Nanobody Recognition of a Methionine-Rich Surface on a DUF3617 Protein

Methionine is the signature residue of this site, recurring across the strands, loops and helix that a nanobody faces on a DUF3617 family protein from Sedimenticola. All structures and changes in binding described here are computed, not measured.

Target sequence: MLYHLTLTTILLLLSVASHAEGIKLTPGKWQIEVTSSMSMMPQPIIKKLEECITADQLSPAELMKDTGSCKVSDINSSGNKLSWKMICKHHGGEMAGSGQFTSQGSQMNGQMEMAMDLSGQKLTILNKWSGKRMGPCN

Starting nanobody: QVQLQESGGGLVQPGGSLRLSCAASGSLSDYNLLGWYRQPPGKQREWVATILLGGSTIYADSVKGRFAISRDNAKNTVYLQMNDLKPEDTAVYYCNAYNPFRNSWGQGTQVTVSS

Predicted starting complex, target first:
């Protein structure tokens, strides 16, 4: 799932080099609500999902690894808060965005916004998510 | 991330029509944008059409009124109906599924418009 934090992805980051470039997560079964807004959509789209999260850390580099063309910068990790910026290449220009994430016990919140240009047609994407831990994974 | 496979390309005369299909290995409901891009001979890949998560569609000026993007969620498939084709539409056409965490591309299908 797009909102799923892969254990393999996080473990690879921890094994390579940098430490503490992320934020702690509580493993378990999470209910996650994602609100997607885009500048050309009249109404936001709300989607609920459940995920079993087995990882105990989240990092922006791992979140962005499957985008292929993004550079992550300004990573700021303090307590239960995480923020970053990114610049991505796309056909016809650059996309710019930022993300933030907060995790506190049985709750998590985050958002990510991106701005892109499709041949002079400007598009913004804002994804917000909020999660509640329901217990251990079954 | 989903795997994408395009089909439906081929050789067609000017004024003709083709329908491209893009089959996904899984659900497309987690992607903000589904789209078609094309790479003409000797040129860089360029945007053609996008369908947003909510169903709204946007098109490059060069294809407005001739091309129509659509999706079938039950089949995890995106379509591009191409009508009134012109020689300048000759390109490899690529399907794309995008959200800020995942940017998936297909391998492409060749469309050739030639008299």
């Amino acid at each position: 799932m797009l909102y799923h934090l892969t254990l393999t992805t996080i473990l690879l980051l921890l094994s390579v080099a940098s430490h503490a470039e992320g934020i702690k997560l509580t493993p378990g079964k999470w209910q996650i609500e994602v609100t997607s807004s885009m500048s050309m959509m009249p109404q936001p789209i709300i989607k609920k999902l459940e995920e079993c999260i087995t990882a105990d850390q989240l990092s922006p580099a791992e979140l962005m690894k499957d985008t292929g063309s993004c550079k992550v910068s300004d990573i700021n990790s303090s307590g239960n808060k995480l923020s970053w910026k990114m610049i991505c290449k796309h056909h016809g220009g650059e996309m710019a965005g930022s993300g933030q994430f907060t995790s506190q016990g049985s709750q998590m919140n985050g958002q990510m916004e991106m701005a892109m240009d499709l041949s002079g047609q400007k598009l913004t994407i804002l994804n917000k998510w909020s999660g509640k831990r329901m217990g251990p994974c079954n | 991330q989903v795997q994408l496979q395009e089909s439906g390309g081929g050789l067609v005369q000017p004024g003709g029509s083709l329908r491209l299909s893009c089959a996904a290995s899984g659900s497309l409901s987690d992607y903000n944008l589904l789209g078609w891009y094309r790479q003409p001979p000797g040129k860089q890949r360029e945007w053609v059409a996008t369908i947003l998560l909510g169903g709204s569609t946007i098109y490059a000026d060069s294809v407005k009124g001739r091309f129509a993007i659509s999706r079938d969620n039950a089949k995890n498939t995106v379509y591009l109906q191409m009508n009134d084709l012109k020689p300048e539409d000759t390109a490899v056409y690529y399907c794309n599924a995008y959200n800020p965490f995942r940017n998936s591309w297909g391998q492409g299908t060749q469309v050739t418009v030639s008299s």

Numbering is sequential along each chain and follows no antibody scheme. Every swap is made in the binder, on the current lead, which is initially the starting nanobody.

1. L52→M alters a CDR2 leucine lying against target M38 and M40, and N99→Y a CDR3 residue with no steady contact. The pair is likely to be strongly detrimental to binding. M52 retains only target M38, while Y99 hydrogen-bonds to the backbone of target V34 and I45. The binder shifts and its N32 loses a hydrogen bond to target N127, so the new contacts may come at the expense of established ones.

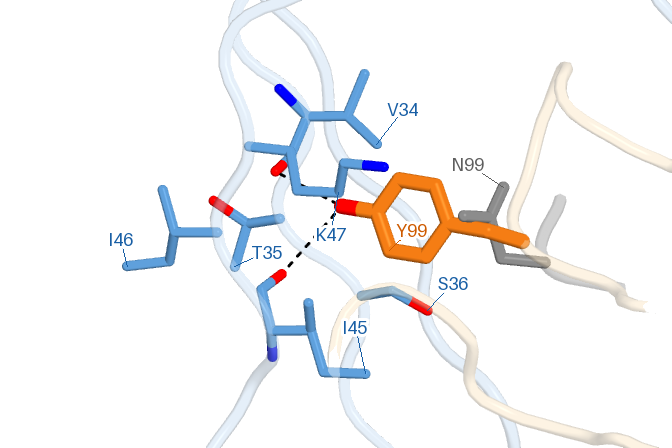
N99→Y near target V34, I45 and K47, with the old binder laid onto the new pose (old side chain gray, new orange, target blue). Dashes in these pictures mark polar contacts in a single prediction; a bond that most other predictions lack is treated as absent in the text.

2. N32→M replaces a CDR1 residue that touches target M38 and I125 and hydrogen-bonds to N127; G54→V replaces one that grazes target M41 and I45. Once both are made, the predicted interaction is severely undermined. V54 reaches target M40, but M32 forms no hydrogen bond, and the displaced binder's L33 leaves target M116, L123 and I125. Either added bulk could be responsible.

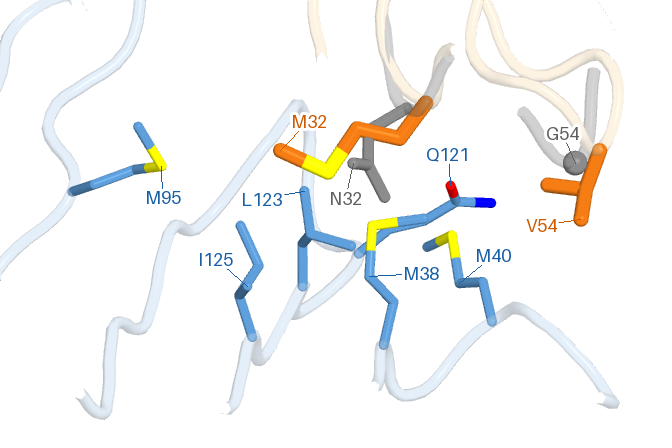
N32→M and G54→V near target M38, M40 and I125, with the old binder laid onto the new pose.

3. S56→T changes a marginal neighbor of target M40 and P42, and Y98→F a ring resting on target M95 and I125. The prediction: essentially no change in binding, and the lead stays. T56 remains marginal and F98 keeps both partners, suggesting that the hydroxyl is dispensable.

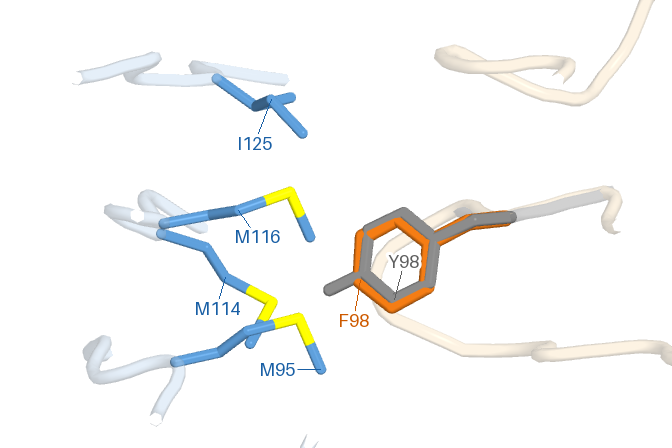
Y98→F beside target M95 and I125.

4. L53→V shortens a side chain on target I45, while F101→Y adds a hydroxyl to a ring against target L63, M112 and W129. Applied to the current lead, they are expected to disfavor binding strongly. V53 adds target M38 and M41, but the binder moves and Y101 trades its partners for target V34. The hydroxyl may fit poorly in that hydrophobic recess.

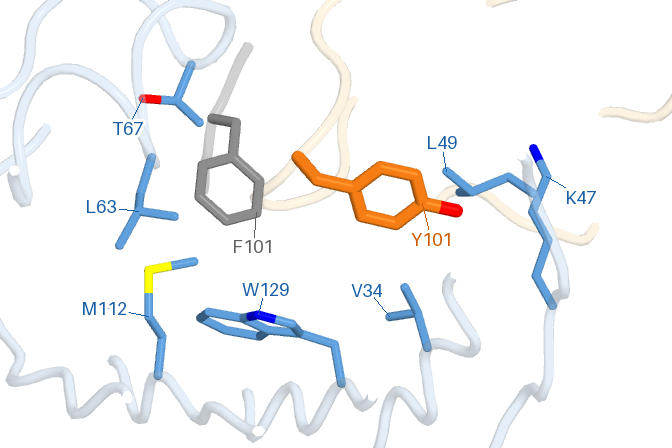
F101→Y with target V34, L63, M112 and W129.

5. N99→Y, at the unengaged CDR3 position, now accompanies F101→M, at the contact with target L63, M112 and W129. This variant is likely to be highly detrimental to binding. M101 keeps those partners, yet Y99 meets target V34 and S36 and the binder shifts. The tyrosine, shared with variant 1, is the likelier cause.

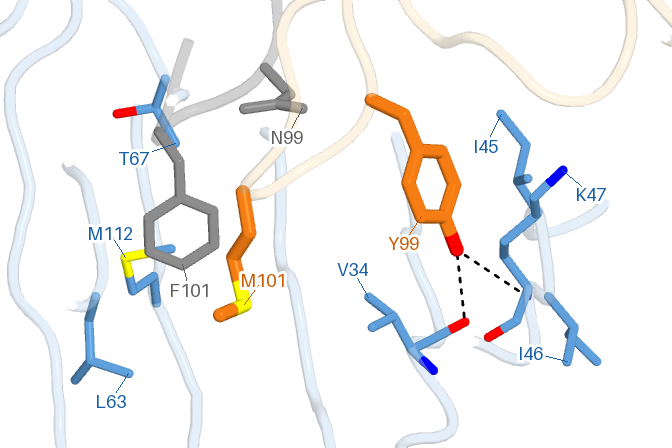
F101→M and N99→Y among target V34, L63 and M112.

6. D30→W removes a salt bridge to target K47, and Y59→S alters a residue with a backbone hydrogen bond to target Q121. With both made, the modelled interaction is roughly preserved, and the lead is unchanged. W30 lies on target V34 and L49, while S59 has no steady partner. Neither polar link seems essential, though the new packing may compensate.

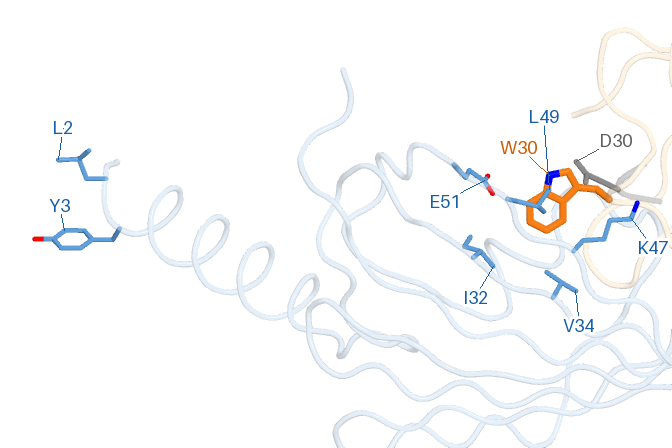
D30→W near target V34, K47 and L49.

7. N99→I again enlarges the unengaged residue, and R102→L removes a salt bridge to target D66. The prediction: a far worse binder. The pose changes, leaving I99 grazing target I45 and K47, and L102 against K47. Both the lost charge and the bulk at 99 are plausible causes.

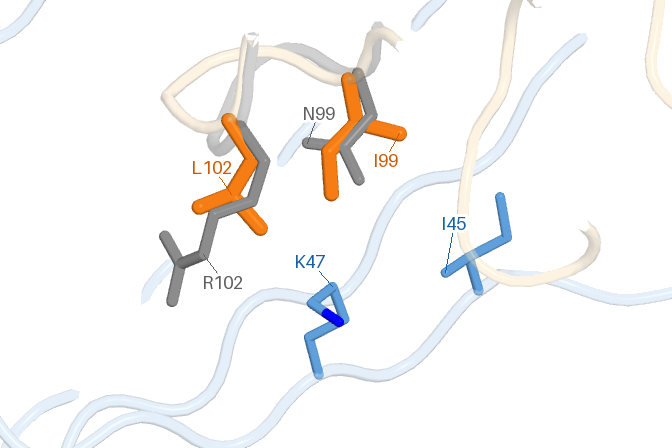
R102→L and N99→I near target I45 and K47, with the old binder laid onto the new pose.

8. S29→G removes a hydrogen bond to target K47, and R102→H replaces the partner of target D66. Together they strongly disfavor predicted binding. In a shifted pose, G29 only brushes target I45, and H102 only brushes D66. Histidine, shorter and mostly uncharged, probably cannot stand in for arginine.

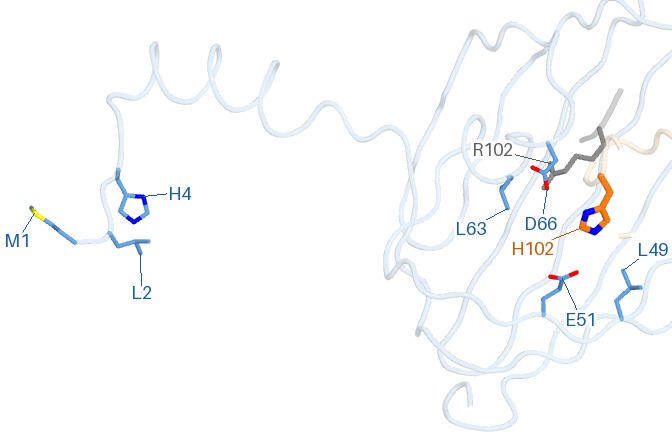
R102→H near target E51, L63 and D66.

9. D30→E lengthens the acid paired with target K47, while L52→G removes the side chain on target M38 and M40. The combination is likely to be very detrimental to binding. E30 keeps the salt bridge, but G52 loses its contacts and the binder shifts, pointing to the missing leucine.

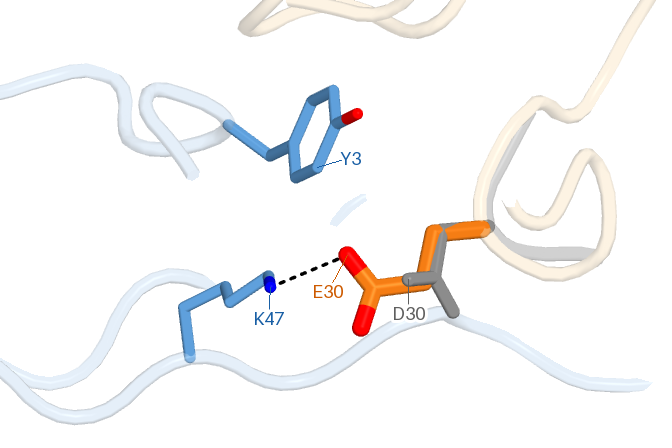
D30→E beside target K47, with the old binder laid onto the new pose.

10. N32→G removes the side chain touching target M38, I125 and N127, and R102→Q neutralizes the partner of target D66. After these swaps, the computed interaction is greatly undermined. The binder moves, with G32 barely reaching target M38 and Q102 barely reaching K47. Two polar anchors disappear together, and their effects cannot be separated.

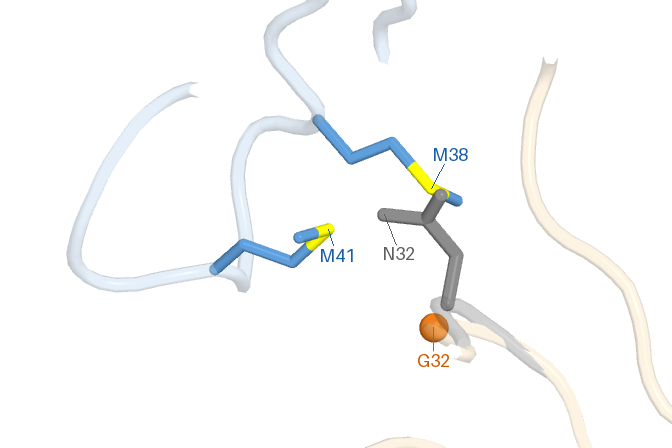
N32→G near target M38 and M41, with the old binder laid onto the new pose.

11. D30→F replaces the acid paired with target K47, and S56→Q extends a residue skirting target M40 and P42. The prediction: a better binder, which becomes the current lead. F30 lies along target K47, K48 and L49, and Q56 reaches M40 and M41. Broader packing plausibly outweighs the salt bridge, although neither swap is isolated.

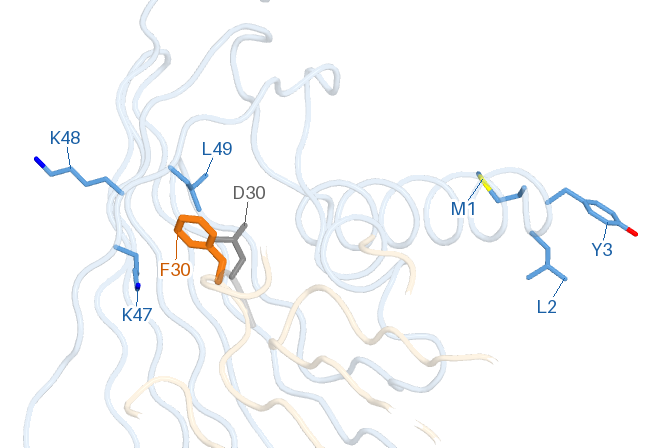
D30→F beside target K47, K48 and L49.

12. Y59→N revisits the backbone link to target Q121, while N103→A trims a residue that touches target T67 and bonds backbone to backbone with D66. Applied to the new lead, the pair is predicted to disfavor binding. Both hydrogen bonds vanish as the binder shifts. Since variant 6 tolerates losing the first, N103→A is more suspect, perhaps through a change in loop shape.

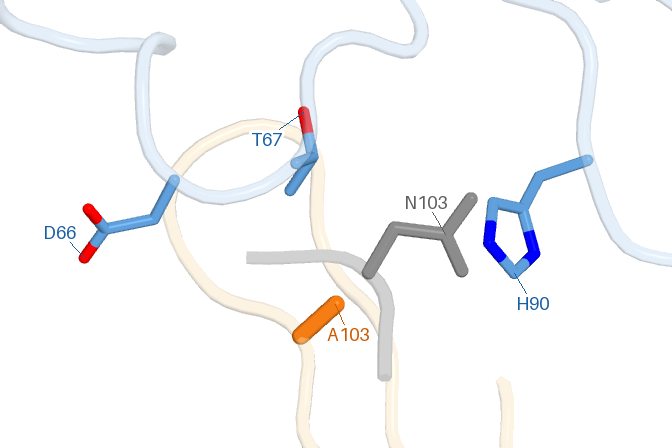
N103→A near target D66 and T67.

13. L33→M changes the contact with target M116, L123 and I125, and I58→M the contact with target M40. The swaps are likely neutral for binding and are not carried forward. Both methionines keep their partners, M33 adding target M38 and M58 adding L123. Flexible hydrophobic chains appear to fit here without added benefit.

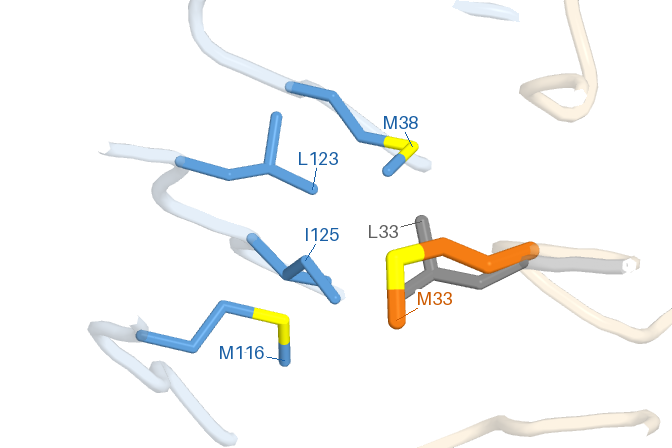
L33→M among target M38, M116, L123 and I125.

14. L53→M alters the contact with target I45, and F101→T removes the ring from target L63, M112 and W129. Once they are made, the predicted interaction is strengthened, and this variant becomes the current lead. M53 spreads across target S36, M38, M41 and I45. T101 keeps only target M112, while binder P100 gains I125. Methionine's reach may help, or the smaller threonine may let CDR3 settle.

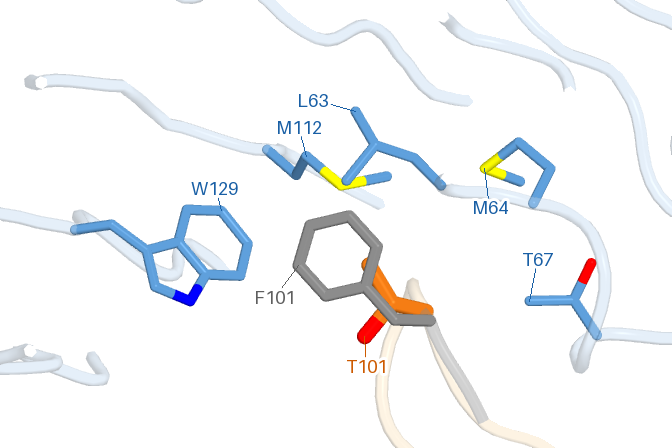
F101→T near target L63, M112 and W129.

15. Y98→G removes the ring from target M95 and I125, and T101→N changes the contact with target M112. The prediction: a much worse binder. N101 adds target M64, but G98 has no steady contact and binder N103 releases target D66 and T67. Losing the ring probably leaves a gap and loosens CDR3.

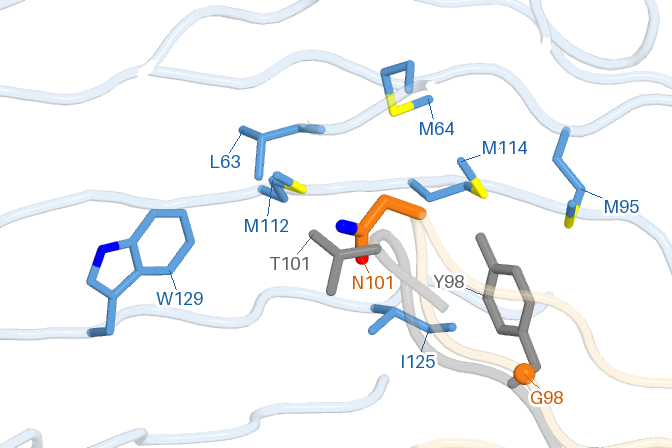
T101→N and Y98→G near target M64, M95, M112 and I125.

16. N32→G again removes the link to target N127, while P100→L replaces a proline on target M112, M114 and I125. Together they are expected to disfavor binding heavily. L100 keeps those partners and adds target N127, but G32 only skims M38 and binder Y98 loses I125. The missing asparagine, the lost rigidity of proline, or both may be responsible.

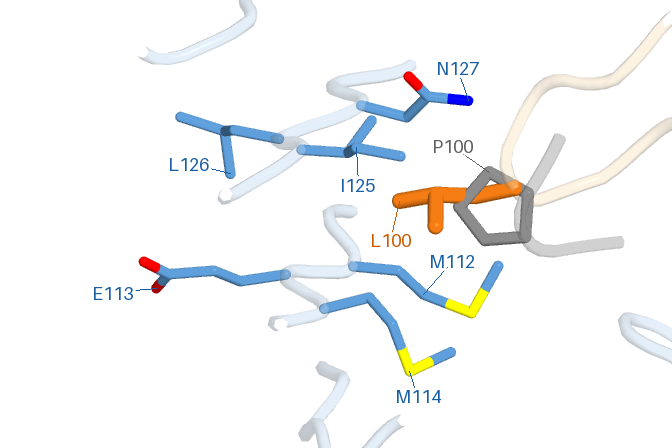
P100→L among target M112, M114, I125 and N127.

17. N32→Y enlarges the residue on target M38, I125 and N127, and G54→P constrains the glycine near target M41 and I45. The pair is likely to be strongly detrimental to binding. Y32 still hydrogen-bonds to target N127, and P54 meets M38 and M41, yet the binder shifts and its L33 leaves target L123 and I125. The hydrogen bond alone seems insufficient; size and backbone shape may also matter.

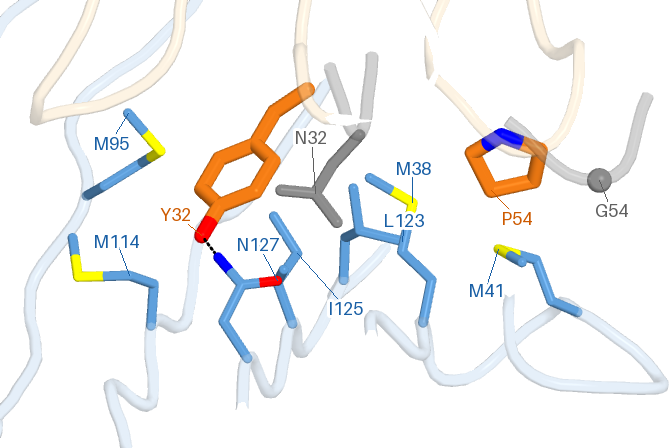
N32→Y and G54→P near target M38, M41 and N127.

18. L33→V shortens the contact with target M116, L123 and I125, and Y98→S removes the ring on target M95 and I125. With both made, the predicted interaction is severely undermined. The complex cannot be placed with confidence, so no new contacts can be assigned. Shrinking two residues that share target I125 plausibly hollows out the interface.

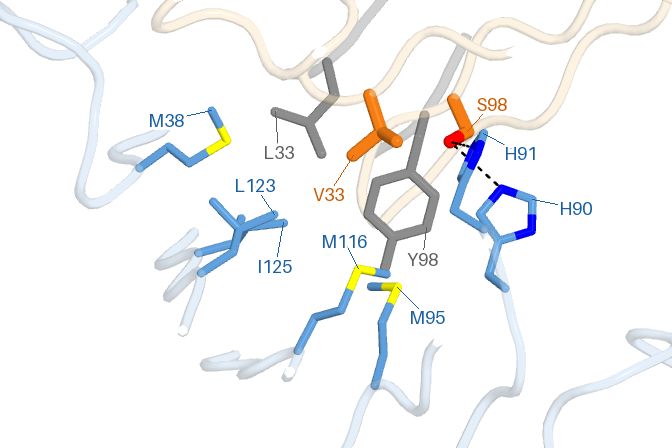
L33→V and Y98→S near target M95, M116, L123 and I125.

The best design is variant 14, carrying D30→F, L53→M, S56→Q and F101→T. It is predicted to bind far better than the starting nanobody, with a confidently modelled interface.

Final nanobody: QVQLQESGGGLVQPGGSLRLSCAASGSLSFYNLLGWYRQPPGKQREWVATILMGGQTIYADSVKGRFAISRDNAKNTVYLQMNDLKPEDTAVYYCNAYNPTRNSWGQGTQVTVSS

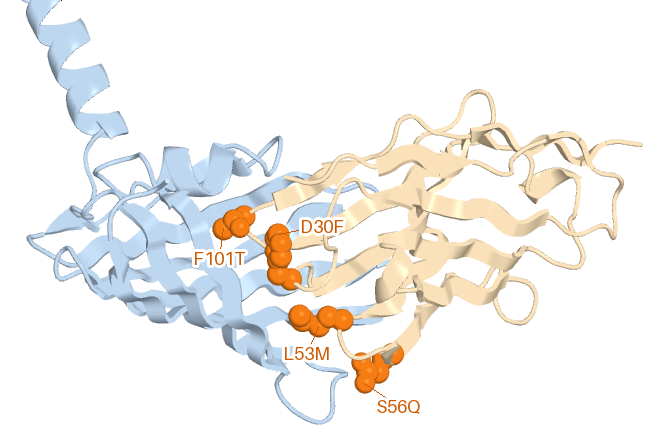
The final complex, with the target pale blue, the binder pale orange and the changed side chains as orange spheres.

In this model, binder R102 pairs with target E51 instead of D66, and F30 has no steady contact, leaving its contribution uncertain. Because swaps come in pairs, all single-position preferences are inferences.

The predictions favor hydrophobic coverage of the target's methionine-rich face. This means leucine or methionine at binder 33 and an aromatic ring at 98, meeting around target I125, with P100 over target M112 and M114. In CDR2 they favor L52, M53 and isoleucine or methionine at 58 over target M38, M40, M41 and I45, with Q56 alongside. Threonine suffices at 101. Framework Y37, R45 and W105 surround target H91, and W47 covers target L118.

The favored polar anchors are a compact N32 against target N127, a positive R102 near the target's acids, and N103 beside target D66 and T67. The predictions argue against bulk at 99, replacing G54, and shrinking 33, 52 or 98. Above all, they disfavor new contacts that displace the binder from the target's hydrophobic strands.